# Shaping a minibinder against a Deinococcus monooxygenase

The surface that concerns us was a mostly helical patch on an antibiotic biosynthesis monooxygenase from Deinococcus. It offered methionine, leucine, alanine and proline side chains, along with polar and charged neighbours, and a 71-residue minibinder covered it with two helices and the loop between them.

The target: MVISLGYVTVPAEHHAQVSQMLSDLAARTRAEQGCLDYRVSHDLEVPGRFTLVETWNSVADMQTHLALPHIGPAVEALHALGARDLSVTAYEAGDPMTML

The starting binder: SNEFDEEKAEELLEAFRSFVEDFKDSIDDDETRDAVIAGFLRWFKKRMPDYEGDLDEIAEAAEDILEEILD

This is the structural model for those sequences.
């Protein structure tokens, strides 16, 4: 299992557009092979910052996703809308444990 | 440029078409359309740094894709 944490910060004038783009990306990605979940949230403390929480069955499934044709154009569209501090970090994780 | 360069350029334009179809609800005003075109051209140049064809024609093709899908 892979857990991925992503971050991106955008100017205030582009919050609505980027929210829609990331919402659309999340919905499409959840239908892909090996995507267990894909969620986008606003940061409560940093204006314009989005957090992406992704769970993948394998690193290979995540790598296949990142190679899909729409990903490059989407990343560059985000940059053109003023995105900064774009990062995605993946971690190999063991089996889930229920804590609450 | 050669036939392989033009075939690859067409593949990148089809990737852009897929992106526009997938994200059409997000591309809802002129500023966003301009940003999407600029982002595509930056991406294109990264994928084809040695492209010797006419980039204005690539930009025009990308704009036509937006108009076809959004308008």
């Amino acid at each position: 299992m892979v857990i991925s944490l992503g971050y991106v910060t955008v100017p205030a004038e582009h919050h609505a557009q980027v929210s829609q783009m990331l919402s659309d990306l999340a919905a499409r990605t959840r239908a892909e092979q090996g995507c267990l979940d894909y969620r986008v949230s606003h940061d409560l403390e940093v204006p314009g910052r989005f957090t992406l929480v992704e769970t993948w069955n394998s690193v290979a499934d995540m790598q296949t996703h990142l190679a899909l044709p729409h990903i490059g154009p989407a990343v560059e569209a985000l940059h053109a809308l003023g995105a900064r501090d774009l990062s995605v970090t993946a971690y190999e994780a063991g089996d889930p444990m229920t804590m609450l | 440029s050669n036939e392989f360069d033009e075939e690859k350029a067409e593949e990148l334009l089809e990737a852009f078409r897929s992106f526009v179809e997938d994200f059409k609800d997000s591309i809802d005003d002129d500023e966003t359309r301009d940003a999407v075109i600029a982002g595509f051209l930056r991406w294109f140049k990264k994928r084809m740094p040695d492209y010797e064809g006419d980039l204005d024609e690539i930009a025009e093709a990308a704009e036509d894709i937006l108009e076809e899908i959004l308008d």

Every structure and outcome here came from computer prediction, with nothing measured at the bench. In each trial, a script made one or two changes to the best binder so far, which we will call the template.

## Trial 1: T32V

We begin in the binder's second helix, where Thr32 grazed the target's Gln17 and Leu81. The short version for T32V: likely no difference in binding, so the template stayed. Valine settled against both residues, but binder Ser26 lost its hydrogen bonds to the target, and gain and loss may have cancelled.

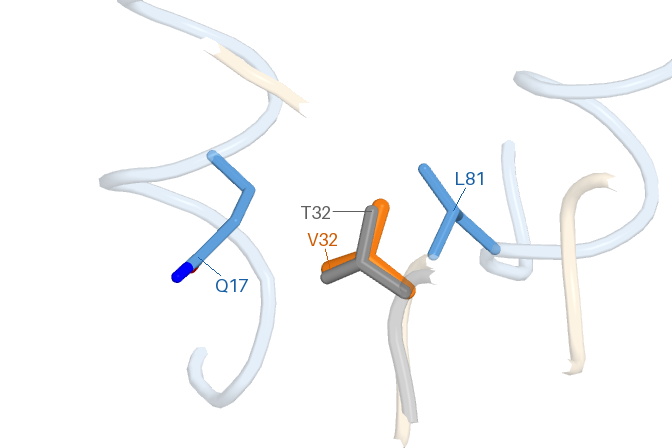
T32V beside target Gln17 and Leu81, with the old side chain in gray, the new one in orange and target residues in blue. Throughout, dashed lines are the polar contacts of just the one model drawn; a bond that most other predictions lack is treated as absent in the text.

## Trial 2: T32S

T32S took the methyl group off that same threonine near target Gln17 and Leu81. Note that this was expected to weaken the complex. Serine kept only a faint touch on Gln17, suggesting that the methyl helped cover this part of the surface.

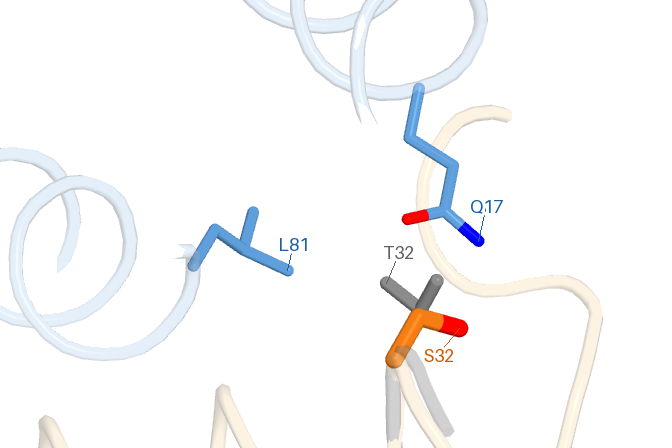
T32S beside target Gln17 and Leu81.

## Trial 3: F23R and D25N

In the binder's first helix, Phe23 lay against target Met21, Asp24, Leu25 and His70, while Asp25 brushed target Gln20 and Asp24. The predicted effect of F23R with D25N was strongly unfavorable. The variant could not be placed reliably on the target. Burying a charge beside methionine and leucine was a plausible cost, but neither change was tried alone.

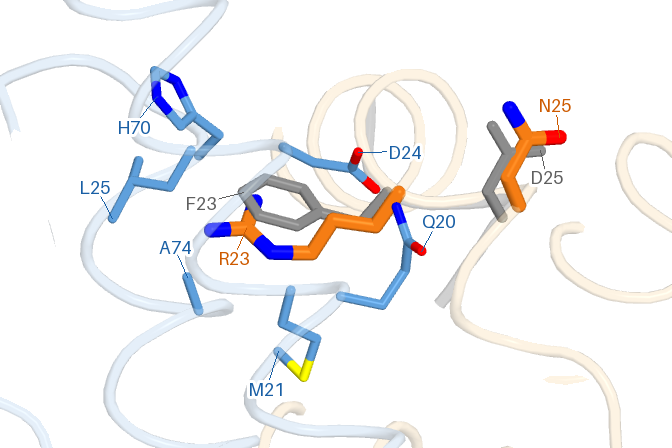
F23R and D25N laid onto the template's pose, near target Gln20, Met21, Asp24, Leu25 and His70.

## Trial 4: F19R

One turn earlier, binder Phe19 rested on target Met21, His70, Pro73 and Ala74. Against the template, F19R was predicted to bind far more weakly. Again no trustworthy arrangement emerged. This largely nonpolar site probably suited an aromatic ring and offered arginine little in return for giving up its water.

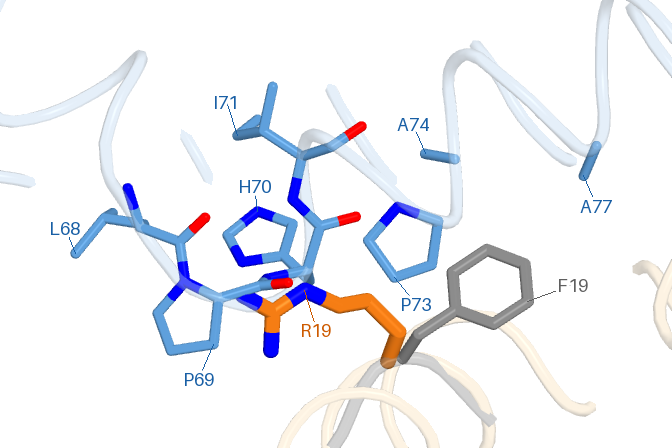
F19R laid onto the template's pose, near target His70, Pro73, Ala74 and Ala77.

## Trial 5: S26G and R47Q

Binder Ser26, in the first helix, sat against target Gln20 and Met21, hydrogen bonding to their backbones and to target Asp24. Binder Arg47, in the second, had no lasting contact. Under S26G and R47Q, predicted binding improved, and the pair entered the template.

Glycine only skimmed target Gln17, Gln20 and Met21, and binder Gln47 also found no steady partner. Binder Phe19 now reached target Ala77, while binder Glu31 lost its hydrogen bond to target His14. Less bulk may have let the helix settle differently, though the credit could not be divided between the changes.

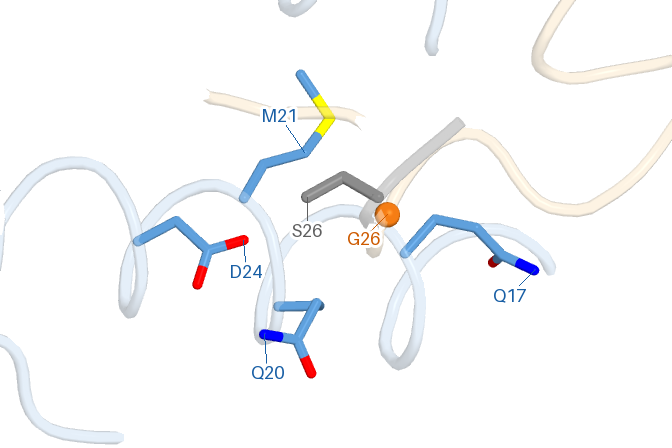
S26G beside target Gln17, Gln20, Met21 and Asp24.

## Trial 6: D25V

Binder Asp25 now leaned on target Gln20, close to the like charge of target Asp24. The short version for D25V: likely much worse binding. Valine kept the Gln20 contact and removed the repulsion, yet binder Phe19 lost target Ala77, and binder Asp28 lost a hydrogen bond to target Gln17. Valine branches close to the backbone, which may have disturbed how the helix sat.

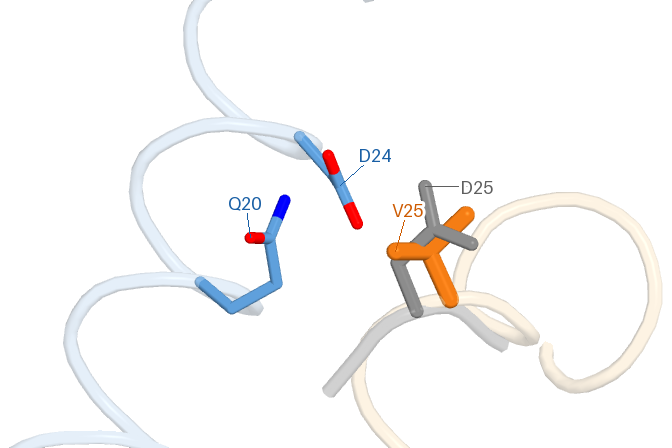
D25V beside target Gln20 and Asp24.

## Trial 7: F23Y and D29A

Binder Phe23 touched target Met21, Leu25 and His70, and Asp29, in the binder's loop, hydrogen bonded to target Gln17. Note that F23Y with D29A was expected to weaken the complex. Tyrosine added target Ala74, and other contacts formed elsewhere, but alanine hardly reached Gln17, and binder Asp28 and Thr32 let go of it too. A looser loop may have contributed, though either change could have been responsible.

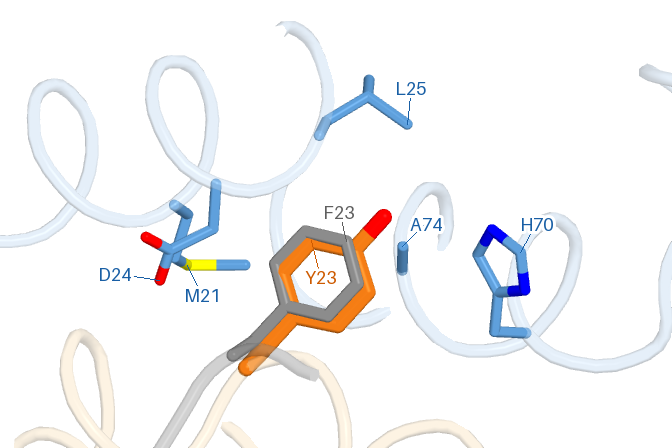
F23Y among target Met21, Leu25, His70 and Ala74.

## Trial 8: F19M and T32L

Binder Phe19 spanned target Met21, His70, Pro73, Ala74 and Ala77, and binder Thr32 met target Gln17. The computed effect of F19M with T32L was very unfavorable. Leucine added target Leu81, but methionine missed Met21 and Ala77, and binder Phe23 and Asp28 lost His70 and Gln17, respectively. A flexible chain perhaps could not replace the broad ring, although leucine may have shared the blame.

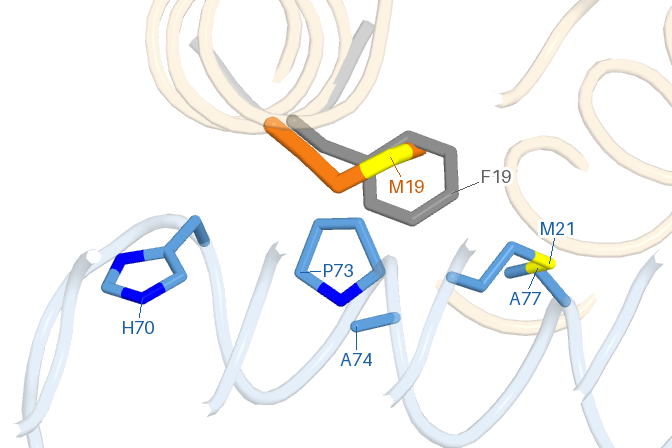
F19M among target Met21, His70, Pro73, Ala74 and Ala77.

## Trial 9: F23Y

Here F23Y came alone, adding a hydroxyl to the ring that lay on target Met21, Leu25 and His70. Compared with the template, modelled binding was weaker. Tyrosine kept those neighbours, added target Ala74 and hydrogen bonded to His70, so the contacts did not explain the loss. Possibly the new bond failed to repay the cost of taking the hydroxyl out of water.

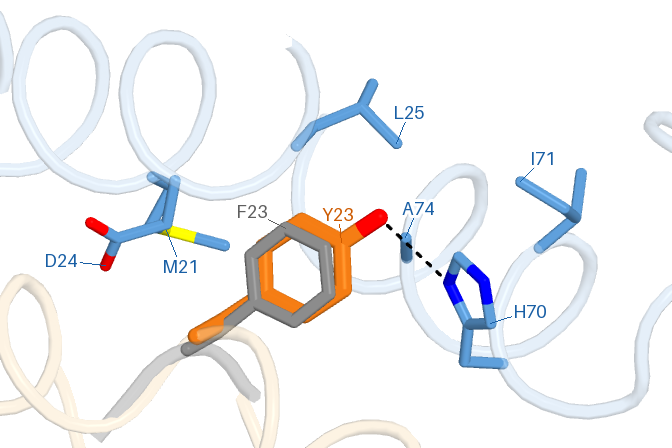
F23Y beside target Met21, Leu25, His70, Ile71 and Ala74.

## Trial 10: G26A

Binder Gly26 lay just within reach of target Gln17, Gln20 and Met21. Under G26A, predicted binding was about preserved, and the template kept glycine. Alanine nestled against Gln20 and Met21, so there seemed to be room for a methyl group but no clear reward for it.

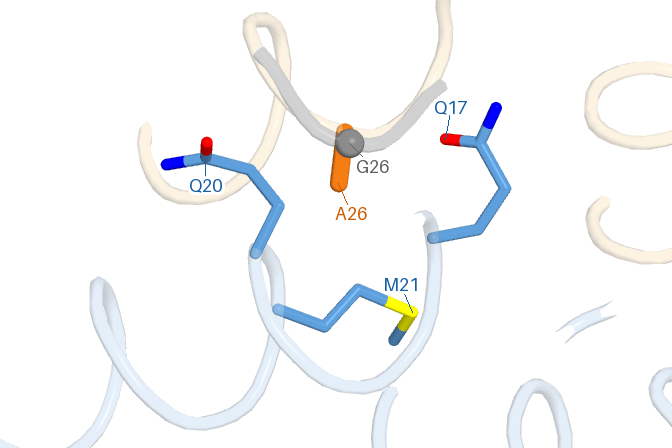
G26A beside target Gln17, Gln20 and Met21.

## Trial 11: G26V

G26V put a branched side chain where glycine had skimmed target Gln17, Gln20 and Met21. The short version: likely worse binding. Valine pressed against all three, binder Asp25 drew away from Gln20, and binder Thr32 traded its packing against Gln17 for a hydrogen bond. The extra bulk probably shifted the helix.

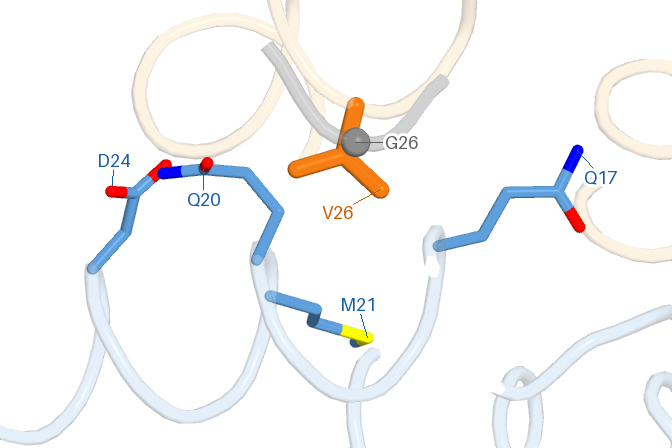
G26V beside target Gln17, Gln20, Met21 and Asp24.

## Trial 12: D29S

Back in the binder's loop, Asp29 held its hydrogen bond to target Gln17. Note that D29S was expected to weaken the complex. Serine made no lasting contact, and binder Thr32 also slipped off Gln17. The shorter side chain presumably could not reach the glutamine's amide, which pairs well with a carboxylate.

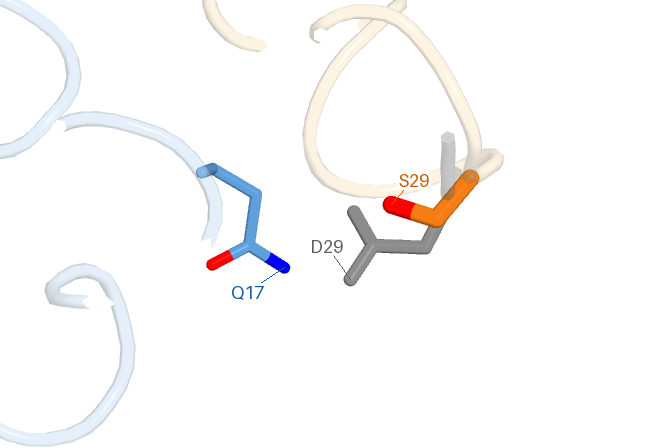
D29S beside target Gln17.

## Trial 13: A35K

Ala35, in the binder's second helix, sat against target Ala80 and Leu81. The predicted effect of A35K was favorable, and it joined the template. Lysine kept both contacts and extended to target His14. Remember that lysine carries a long hydrocarbon stem below its charge, and that stem may have covered this nonpolar spot more fully than alanine did.

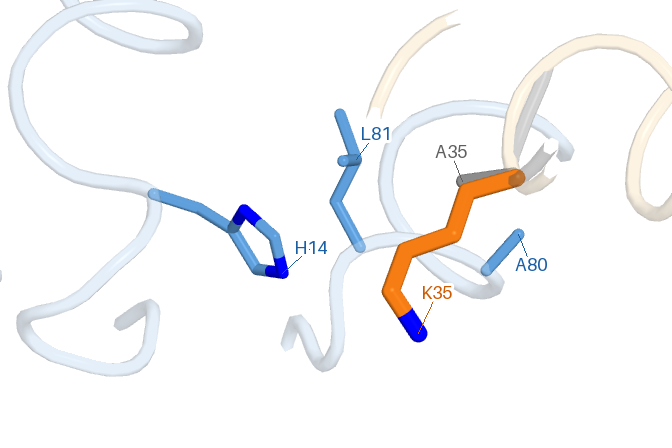
A35K beside target His14, Ala80 and Leu81.

## Trial 14: G26T

In this template, binder Gly26 still only brushed target Gln17, Gln20 and Met21. Set against it, G26T was computed to bind far more weakly. Threonine contacted Gln17 and Met21 and hydrogen bonded to the Met21 backbone. Binder Phe23 gained target Asp24, while binder Glu31 lost target His14. As with valine, a branched side chain seemed to crowd the site, even with a hydrogen bond to offer.

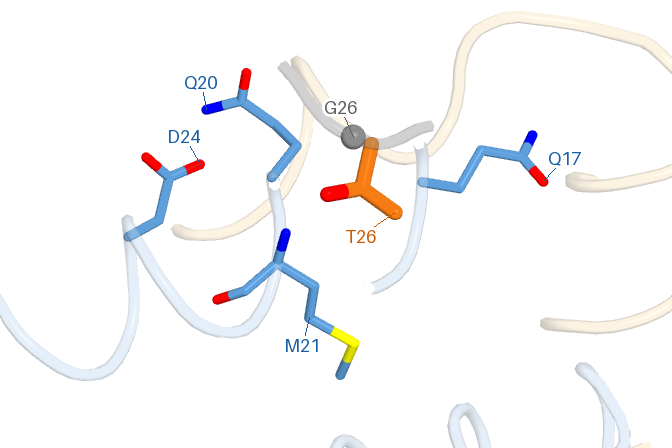
G26T beside target Gln17, Gln20, Met21 and Asp24.

## Trial 15: F23Y

F23Y returned on the Lys35 template, where binder Phe23 touched target Met21, Leu25, His70 and Ala74. Predicted binding under this change was impaired. Tyrosine kept every neighbour and again hydrogen bonded to His70. The contacts showed no cause, but the repeat supported the idea that this site preferred a wholly nonpolar ring.

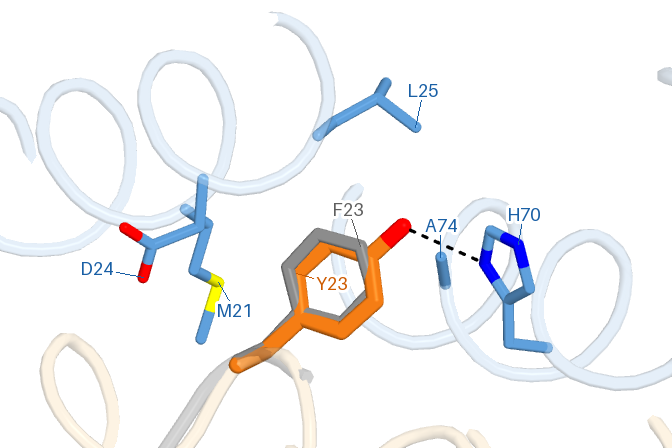
F23Y among target Met21, Leu25, His70 and Ala74.

## Trial 16: T32V

T32V also came round again, with binder Thr32 now resting on target Gln17. The short version this time: likely worse binding. Valine added target Leu81 and binder Ile27 met target Met21, but binder Asp28 lost its bond to Gln17 and binder Glu31 left target His14. A once neutral change had become costly, perhaps because this template relied on different contacts around the loop.

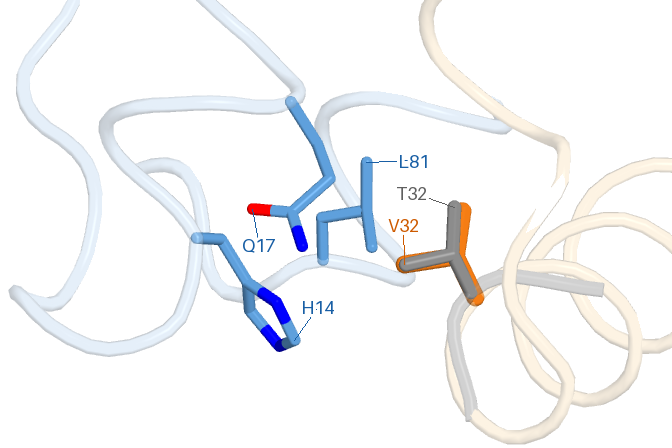
T32V beside target His14, Gln17 and Leu81.

## Trial 17: K35L

Binder Lys35 stretched across target His14, Ala80 and Leu81. Note that K35L was expected to leave the complex about as strong, so lysine stayed. Leucine held only Ala80 and Leu81. Elsewhere, binder Phe19 lost target Met21, binder Glu31 lost His14, and binder Arg42 lost its salt bridge to target Glu76. That leucine still kept pace suggested that side chain size mattered more here than charge.

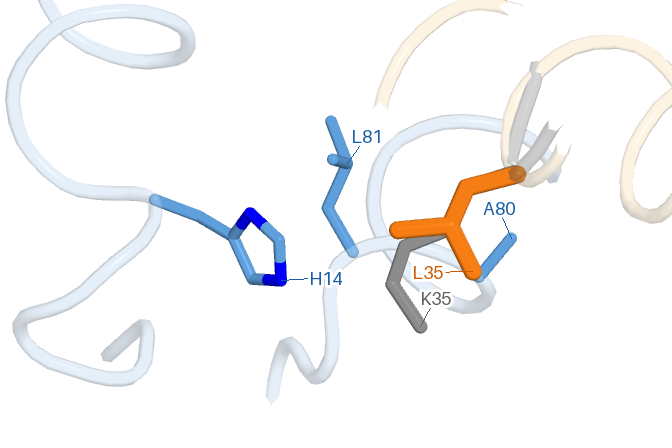
K35L beside target His14, Ala80 and Leu81.

## Trial 18: A15F and K35V

Ala15, in the binder's first helix, touched target Pro69, while binder Lys35 covered target His14, Ala80 and Leu81. The modelled effect of A15F with K35V was severely unfavorable, and there was no dependable complex to inspect. Phenylalanine may have been too large beside Pro69, or valine poorly suited to the helix, but the trial could not tell us which.

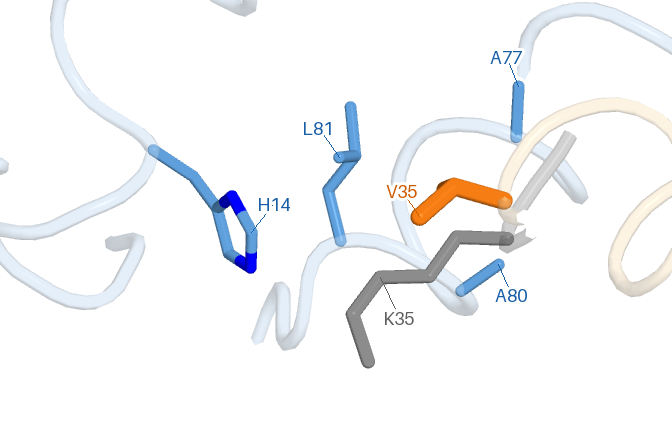
K35V beside target His14, Ala77, Ala80 and Leu81.

## Trial 19: D22L

Asp22, in the binder's first helix, lay against target Arg28 and formed a salt bridge with it. Relative to the template, D22L was predicted to bind more strongly, and it was carried forward. Leucine gave up the salt bridge but stayed against Arg28 and reached target Asp24, Leu25 and His70, while binder Phe23 lost His70. Extending the nonpolar face beside the two phenylalanines was probably worth more than the charge pair.

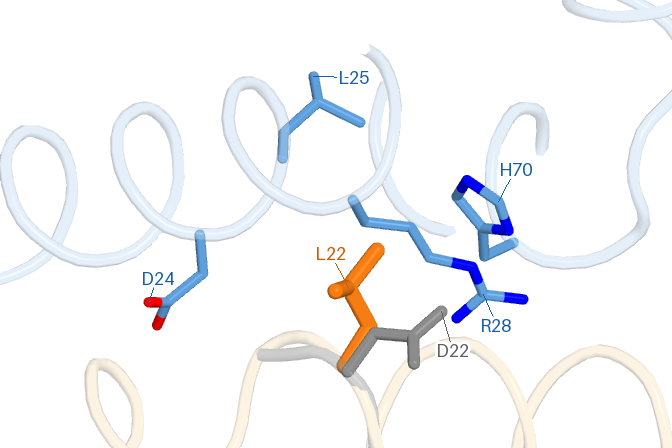
D22L among target Asp24, Leu25, Arg28 and His70.

## The resulting design

The best design carried S26G, R47Q, A35K and D22L. It was predicted to bind far better than the starting binder, and its interface was modelled with confidence.

Its sequence: SNEFDEEKAEELLEAFRSFVELFKDGIDDDETRDKVIAGFLRWFKKQMPDYEGDLDEIAEAAEDILEEILD

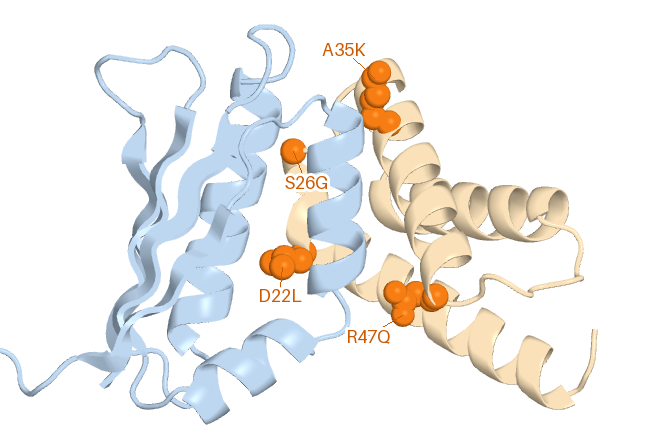
The whole final complex, with the target in pale blue, the binder in pale orange and side chains that differ from the start as orange spheres.

## What this target wants from a binder

The predictions favored a nonpolar face on the binder's first helix, with Phe19, Leu22 and Phe23 together covering target Met21, Leu25, His70, Pro73, Ala74 and Ala77. At binder position 26 they favored glycine or alanine, and at position 35 a longer side chain, lysine or leucine, over target Ala80 and Leu81.

Around that centre, the favored design stayed largely polar. Binder Asp28, Asp29 and Thr32 gathered on target Gln17, and binder Asp25 lay against target Gln20. Binder Arg42 and Lys46 formed salt bridges with target Glu76, and binder Trp43 covered target Gly72, Pro73 and Glu76, although no trial varied those three binder positions.

As for what to avoid in the binder, the predictions argued against arginine at 19, tyrosine at 23, valine at 25, valine or threonine at 26, serine at 29 or 32 and, on the later template, valine at 32. Several of those changes added a contact or a hydrogen bond and still fell behind. The predictions favored keeping the central rings nonpolar, position 26 small and the loop's hold on target Gln17 intact.